# Binding a mixed polar and nonpolar site on a HEPN domain protein

A surface that sets leucines and alanines beside glutamines and arginines poses a double problem. A binder has to cover the nonpolar groups closely, while giving each polar group a partner or leaving it in water. Here that surface belonged to a bacterial HEPN domain-containing protein, and the binder was a helical miniprotein of 70 residues.

Target sequence: MATIRDWADGYLAQARADLKGAQAIGAASPSTFAMLLQMVFEKFAKAALLRSGAVTLDWARGSHGAASRMLLALRQQRRLLEPLGGTKVWEDVLWVVSTLEQAHPQLAPPEGPQLEYPWEDARAEIRWPARDLQIATALGDPRKNLATRVLRFAMLLSDRFDDVFP

Starting binder sequence: QLEKLKEKYSEKFAKEYLKAQKKLEKELEELKKEMSKEEAIEKLLEQGDDIFTFGKLLIFVEVVEELKKQ

Structure prediction before any mutation:
Amino acid sequence: MATIRDWADGYLAQARADLKGAQAIGAASPSTFAMLLQMVFEKFAKAALLRSGAVTLDWARGSHGAASRMLLALRQQRRLLEPLGGTKVWEDVLWVVSTLEQAHPQLAPPEGPQLEYPWEDARAEIRWPARDLQIATALGDPRKNLATRVLRFAMLLSDRFDDVFP
Amino acid sequence: QLEKLKEKYSEKFAKEYLKAQKKLEKELEELKKEMSKEEAIEKLLEQGDDIFTFGKLLIFVEVVEELKKQ
């Protein structure tokens, strides 16, 4: 029978696999990249929660929205500021992850933008992420370097995961 | 109250939440005598720098965020 630690290991392994996918896609498909980034951080957060012993397995598996809480908690730790990329990187990551979480299909408002799927806006027009998801467009903008900084943070967190979440 | 928290948290951490809530409510009220609520919340969050286990750090932040909403 699988343990909670086995589940945490699975989430971490899959997050790392998703990160490799996000790196490979990059700006070539900004909406796919945005979707993969959300998946990476959500799975990191579930792995961290399960390792901590703080939450039940059922809650962790069914939860959405843990990633921004994980980052808000880690942000309080001054010792992690520079090892995870410094002030500018942290600011960008907190904004991006929170925004992506609010676009998660299970959390997005009915008429609001979402990842993965089209939506009907307040004017009854069909929108879809590849064209109309603003956070994906920002991530795809080469002038902003936003994707590079978020990927850097994710890679640093992945490399230090056992240090941050023993 | 405890039983509701145990739907999300393990029993140990649900109890930790309640303990932290009582302590931080009192600290928040004392700080608010000298500064704005927003400033008091930021001051409370500084305590997170001294909490090195992620589970306890998460509980601490969850409590402070709930107090912020009130």
């Amino acid at each position: 029978m699988a343990t909670i630690r086995d589940w945490a290991d699975g989430y971490l392994a899959q997050a790392r696999a998703d990160l490799k996918g996000a790196q490979a896609i990059g700006a070539a498909s900004p909406s796919t990249f945005a979707m993969l980034l959300q998946m990476v951080f959500e799975k990191f957060a579930k792995a961290a929660l399960l390792r901590s012993g703080a939450v039940t397995l059922d809650w962790a598996r069914g939860s959405h929205g843990a990633a921004s809480r994980m980052l808000l908690a880690l942000r309080q730790q001054r010792r992690l500021l520079e090892p995870l990329g410094g002030t500018k990187v942290w600011e960008d990551v907190l904004w991006v992850v929170s925004t992506l979480e609010q676009a998660h299909p299970q959390l997005a408002p009915p008429e609001g933008p979402q990842l993965e799927y089209p939506w009907e806006d307040a004017r009854a027009e069909i929108r879809w992420p590849a064209r109309d998801l603003q956070i994906a467009t920002a991530l795809g903008d080469p002038r902003k370097n936003l994707a590079t900084r978020v990927l850097r943070f994710a890679m640093l967190l992945s490399d230090r995961f056992d240090d941050v979440f023993p | 109250q405890l039983e509701k928290l145990k739907e999300k948290y393990s029993e140990k951490f649900a109890k930790e939440y309640l303990k932290a809530q009582k302590k931080l409510e009192k600290e928040l009220e004392e700080l608010k005598k000298e500064m704005s609520k927003e400033e008091a919340i930021e001051k409370l969050l500084e305590q997170g720098d001294d909490i090195f286990t992620f589970g306890k750090l998460l509980i601490f932040v969850e409590v402070v965020e709930e107090l912020k909403k009130q």

All structures and shifts in binding described here came from computation, not from experiment. Each design was made from the running best, initially the starting binder, and was compared with it. Mutations were always in the binder.

## Helix 4 and the target's loop

The first design put threonine in place of Gly55, a helix 4 residue that only grazed the target's Ser52 and Ala54. The mutation was predicted to impair binding severely. No reliable bound arrangement emerged, so there were no new contacts to interpret. Glycine has no side chain, and the space beside it may have been too tight for one.

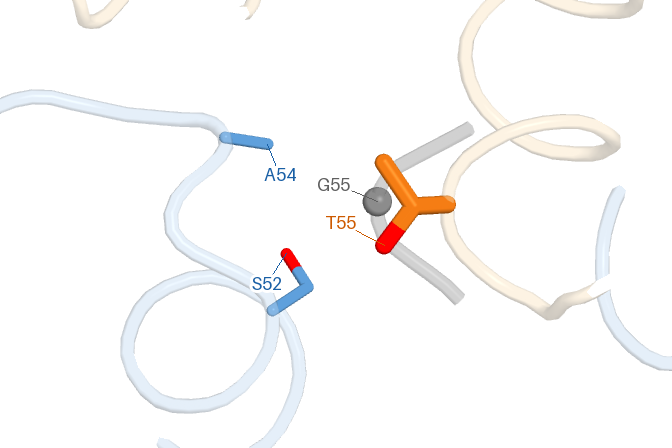
Threonine in place of Gly55 near target Ser52 and Ala54, with the old residue in gray, the new side chain in orange and target residues in blue. Only one of the repeated predictions is pictured each time, with dashes for its possible hydrogen bonds; some don't hold up in repeat predictions, and the text doesn't count them.

Phenylalanine was then tried in place of Gly55, opposite the same target residues. The modelled interface deteriorated sharply. The ring lay against the target's Ser52, Gly53 and Ala54, but binder Phe13 lost target Gly53 and binder Glu65 lost target Leu72. Added bulk probably wedged the surfaces apart: a residue can gain contacts of its own at the expense of the overall fit.

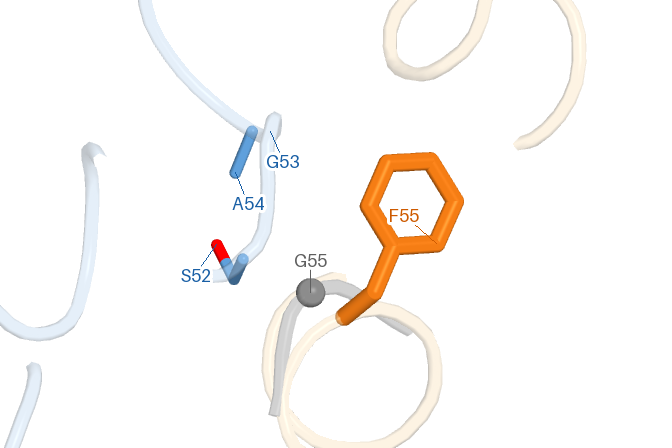
Phenylalanine in place of Gly55, with target Ser52, Gly53 and Ala54.

## Helix 3 and the nonpolar patch

On helix 3, isoleucine went in place of Leu45, which had rested against target Gln76. Although the two side chains are isomers, the exchange was expected to reduce affinity greatly. Ile45 made a backbone hydrogen bond to Gln76, and binder Phe52 made one to target Gln77. Meanwhile, binder Gly48 and Ile51 lost their hydrogen bonds to Gln77, and binder Asp49 lost its bond to the backbone of target Arg78. Isoleucine branches close to the main chain, which may have suited this helical position poorly.

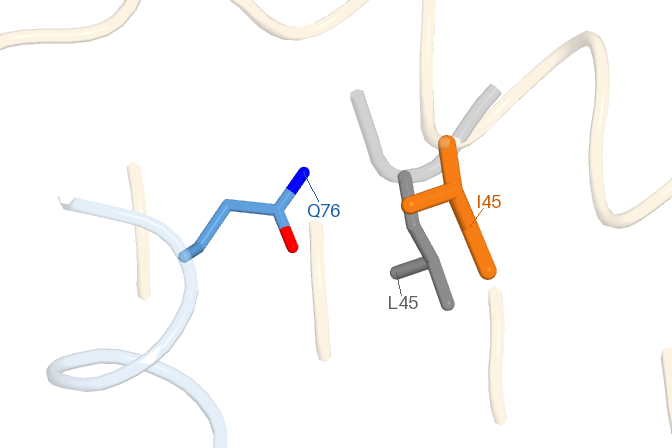
Isoleucine in place of Leu45, beside target Gln76.

The next design carried leucine in place of both Tyr9 and Phe54. Tyr9, in a loop, had touched target Val55, while Phe54 on helix 4 had nestled among the target's Ala48, Leu49, Met70, Leu74 and Phe165. The pair was predicted to be very harmful, and the binder could not be placed with confidence. Leucine plausibly underfilled the nonpolar pocket, but the loss of the tyrosine could also have contributed.

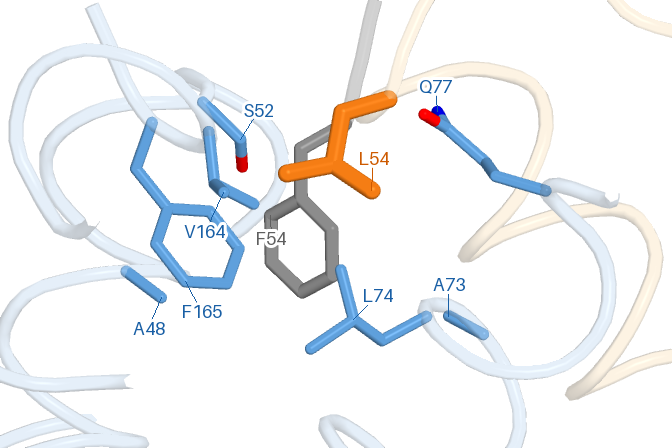
Leucine in place of Phe54, among target residues including Ala48, Ala73, Leu74 and Phe165.

Alanine in place of Leu45 was combined with leucine in place of Glu62. The old leucine had contacted target Gln76, and the glutamate, on helix 4, had formed a salt bridge with target Arg69. Predicted binding fell steeply, leaving no dependable model of the complex. Removing the arginine's charged partner was a possible cause, though this design alone could not separate the mutations.

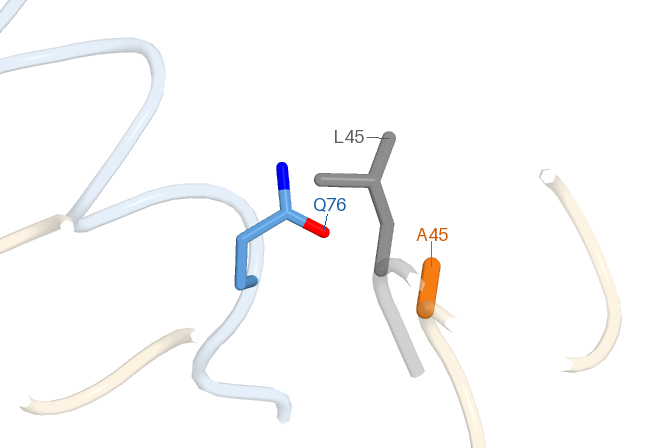
Alanine in place of Leu45 near target Gln76, with the variant overlaid on the earlier design's pose.

## Helix 1, the loops and the face of helix 4

Aspartate in place of Lys8 came with serine in place of Tyr9. At the end of helix 1, Lys8 had shared a backbone hydrogen bond with target Thr56 and leaned on target Trp59, while Tyr9 had covered target Val55. Together the mutations were expected to reduce affinity substantially. The binder's position became uncertain, perhaps because short polar side chains could not cover these nonpolar surfaces.

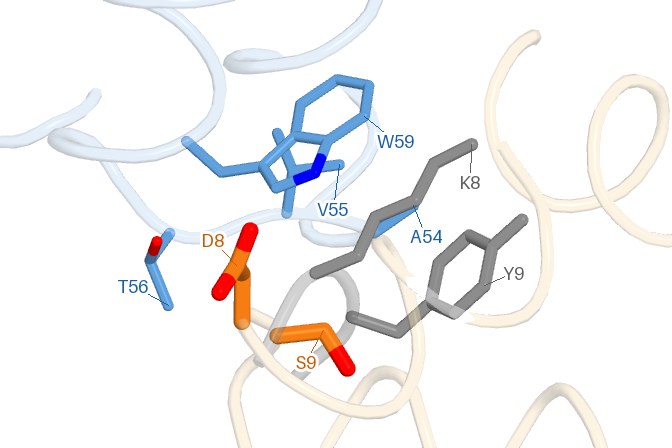
Aspartate in place of Lys8 and serine in place of Tyr9, with target Ala54, Val55, Thr56 and Trp59.

Another design put phenylalanine in place of Leu58, a helix 4 residue in contact with target Leu49. The modelled interface improved, and this design became the running best. Phe58 kept the Leu49 contact and also reached target Arg69. Elsewhere, binder Glu7 gained a backbone hydrogen bond to target Thr56, and binder Phe52 came away from target Arg79. The larger, flat ring probably filled spare room, since arginine offers a packing surface as well as a charge.

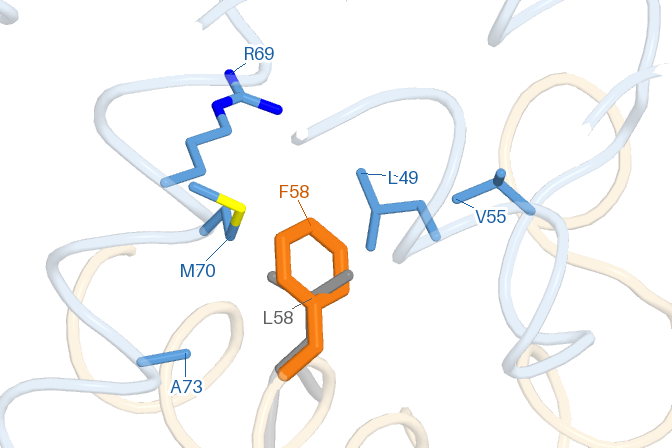
Phenylalanine in place of Leu58, with target Leu49, Val55, Arg69, Met70 and Ala73.

With Phe58 retained, threonine went in place of Ser10 and histidine in place of Gly55. The loop serine had hydrogen-bonded to the backbone of target Gly53 and Ala54, and the glycine had sat close to target Ser52. This combination was predicted to be highly harmful. Thr10 preserved those bonds and added contact with target Val55, whereas His55 merely brushed Ser52. Binder Phe13 lost target Gly53, and binder Glu7 and Gly48 lost their backbone bonds to the target. The earlier results at position 55 made histidine the likelier cause, without clearing threonine.

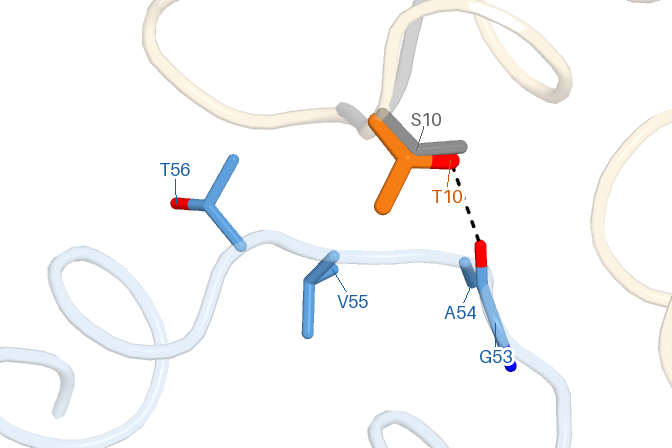
Threonine in place of Ser10, beside target Gly53, Ala54, Val55 and Thr56.

Isoleucine in place of Lys8 was paired with arginine in place of Phe52. Besides contacting target Thr56 and Trp59, Lys8 had lain near the like charge of target Arg69. Phe52, in the loop before helix 4, had only skimmed target Gln77. The pair was expected to enhance affinity, and both mutations joined Phe58 in the running best.

Ile8 kept the Thr56 backbone bond and the Trp59 packing without carrying a positive charge, which may have relieved repulsion. Arg52 ended up near target Arg79, a like-charge pairing with no obvious benefit. The chemistry pointed toward Ile8, but neither mutation was tested alone.

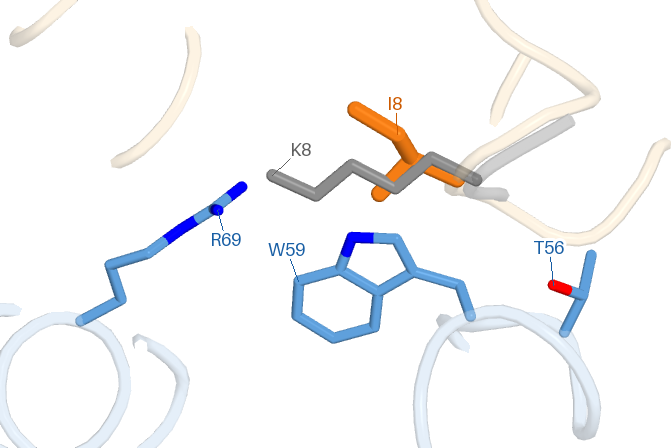
Isoleucine in place of Lys8, with target Thr56, Trp59 and Arg69.

Next came aspartate in place of Gly48 and methionine in place of Gly55. On helix 3, the backbone of Gly48 had hydrogen-bonded to target Gln77, while Gly55 had faced the region around target Ser52. The design was predicted to impair binding badly and yielded no trustworthy bound structure. Crowding at position 55 would fit all the substitutions tried there, so the effect of Asp48 remained unknown.

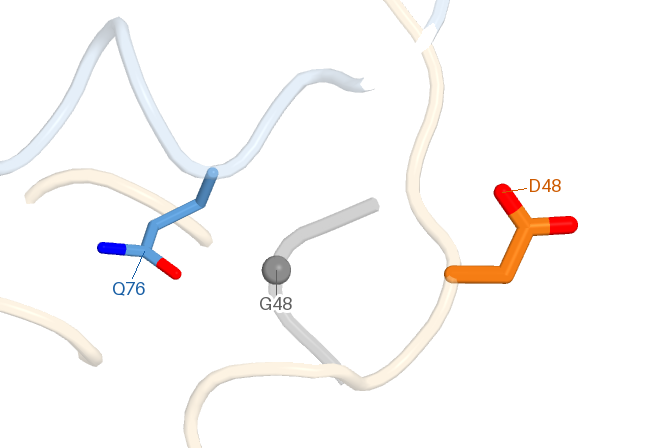
Aspartate in place of Gly48 near target Gln76, with the variant superimposed on the earlier design's pose.

## The edges of the interface

Histidine was put in place of Ile51, a loop residue whose backbone had bonded to target Gln77. The mutation was predicted to be harmless but offered no clear gain, so it was not kept. His51 made only glancing contact with Gln77, and binder Gly48 also lost its bond to that residue, while binder Val61 gained contact with target Gln76. These hydrogen bonds appeared dispensable, possibly because water could replace them.

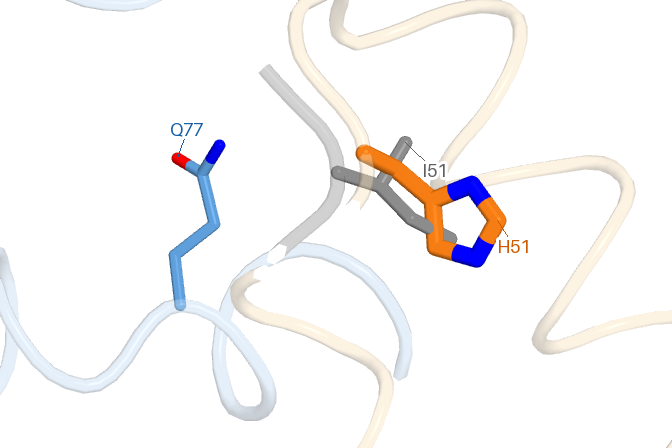
Histidine in place of Ile51, beside target Gln77.

Valine in place of Ile8 shortened the residue that had bonded to target Thr56 and lain against target Trp59. Expected affinity was about the same, and Ile8 stayed. Valine preserved both interactions, suggesting that a smaller nonpolar side chain was enough.

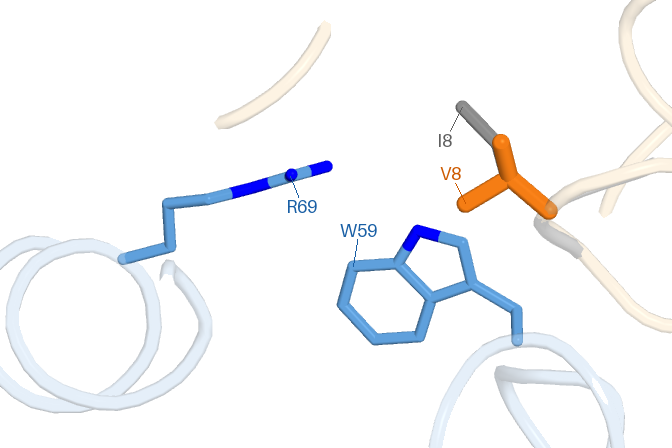
Valine in place of Ile8, with target Trp59 and Arg69.

Alanine in place of Leu45 was now tried alone, trimming the side chain that had met target Gln76. The modelled interface neither improved nor deteriorated appreciably, and the running best kept leucine. The Ala45 backbone and binder Asp49 hydrogen-bonded to Gln76, and binder Leu57 settled against it. The same bonds to target Gln77 and Arg78 disappeared as with Ile45, so their loss did not explain the isoleucine result. The tolerance of alanine also suggested that losing Glu62 had harmed the earlier double mutant, although the binder had since changed elsewhere.

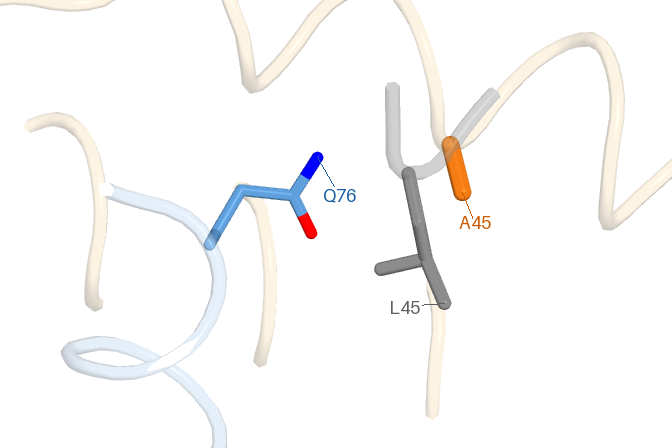
Alanine in place of Leu45, beside target Gln76.

Valine in place of Glu7 accompanied methionine in place of Leu45. Glu7, on helix 1, had scarcely reached target Thr56 and Trp59, while Leu45 had rested on target Gln76. Predicted binding hardly changed, and neither mutation was carried forward. Val7 made a backbone hydrogen bond to Thr56, and Met45 maintained the Gln76 contact. Like alanine and leucine, methionine lacks a branch next to the backbone, which may be why it was tolerated.

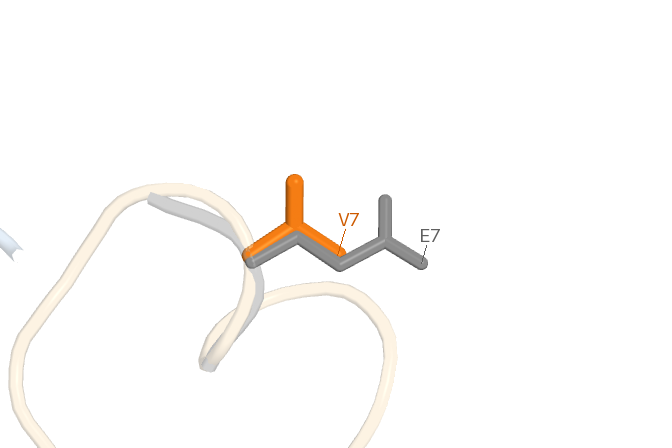
Valine in place of Glu7, with no target residue near enough to be drawn.

Lysine returned in place of Ile8, together with glutamate in place of Asp49. Ile8 had contacted target Thr56 and Trp59, and Asp49 on helix 3 had lain against target Arg78 and bonded to its backbone. The design was expected to reduce affinity and was set aside. Both new residues kept those contacts, but among other shifts, binder Phe54 lost target Ala73 and binder Lys69 came near the like charge of target Arg69. Restoring a positive charge at position 8 may have been unfavorable, though the longer acid could also have mattered.

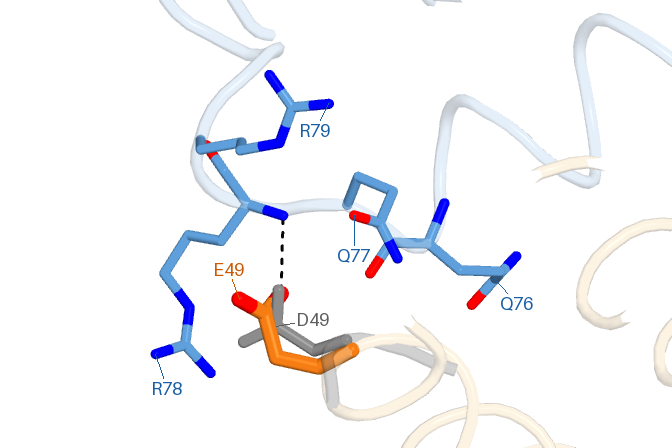
Glutamate in place of Asp49, with target Gln76, Gln77, Arg78 and Arg79.

## Helix 4 against the target's helices

Asparagine in place of Phe58 was combined with aspartate in place of Glu65. The ring had spanned the target's Leu49, Arg69 and Ala73, whereas Glu65 had only a marginal contact with target Leu72. The modelled interface deteriorated greatly. Asn58 retained only Leu49, Asp65 found no stable partner, and binder Phe54 lost target Ala73. Putting a small polar amide on a largely nonpolar surface was the likely problem, although the shorter acid may have added to it.

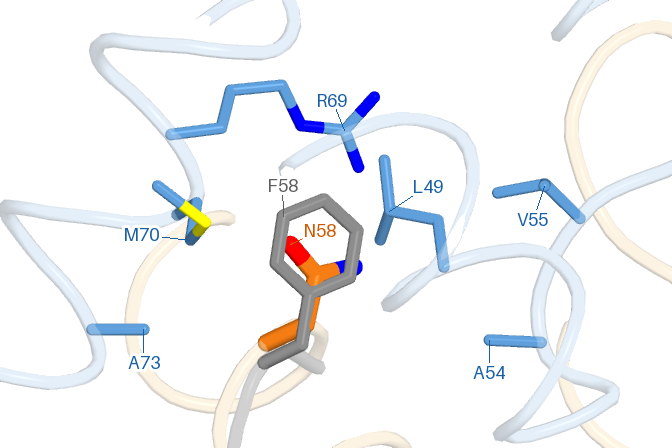
Asparagine in place of Phe58, among target residues including Leu49, Arg69, Met70 and Ala73.

Phenylalanine went in place of Leu57, which had sat against target Ala73 and Gln77. This mutation was predicted to be harmful and was not retained. The ring kept those contacts and added target Gln76, but binder Gly48 lost its bond to Gln77, and binder Asp49 lost both its bond and its packing with target Arg78. The extra bulk may have displaced the end of helix 3, even though the same exchange had been favorable at position 58.

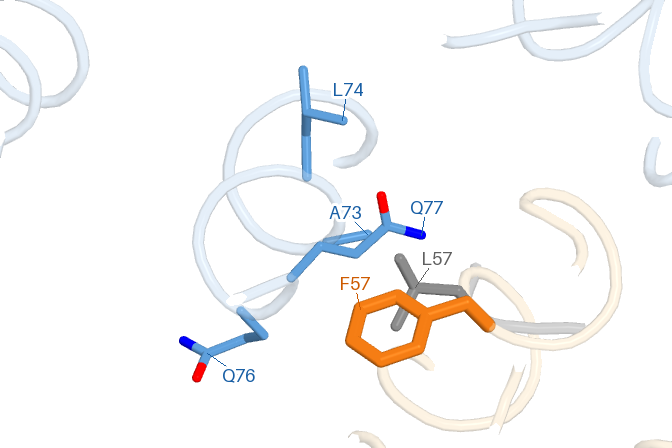
Phenylalanine in place of Leu57, with target Ala73, Leu74, Gln76 and Gln77.

## The whole interface

The best design overall carried isoleucine in place of Lys8, arginine in place of Phe52 and phenylalanine in place of Leu58. It was predicted to bind far better than the starting binder, and its interface was modelled with confidence.

Final binder sequence: QLEKLKEIYSEKFAKEYLKAQKKLEKELEELKKEMSKEEAIEKLLEQGDDIRTFGKLFIFVEVVEELKKQ

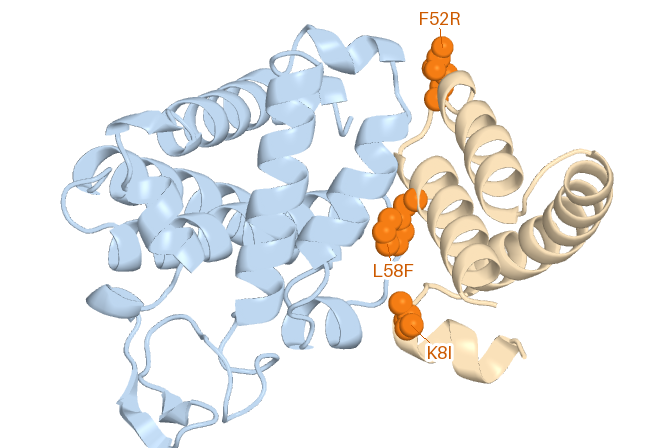
The final complex, with the target in pale blue, the binder in pale orange and side chains that differ from the start as orange spheres.

The predictions favored a nonpolar face on helix 4, with Phe54 in the pocket formed around target Leu49, Met70, Leu74 and Phe165, and Phe58 across target Leu49, Arg69 and Ala73. The aliphatic Leu57 and Val61 completed that binder face, and an acid at position 62 paired with target Arg69. At one edge, the favored binders had isoleucine or valine at position 8 against target Trp59, with binder Ser10 and Phe13 holding the loop at target Gly53 and Ala54. The other edge, near target Gln76 to Arg78, tolerated some exchange of hydrogen bonds.

The predictions argued against adding a side chain at binder position 55, placing isoleucine at 45 or enlarging 57 to phenylalanine. Less directly, from paired mutations, they also disfavored shrinking the rings at 54 and 58, removing the acid at 62 and putting a charge at 8.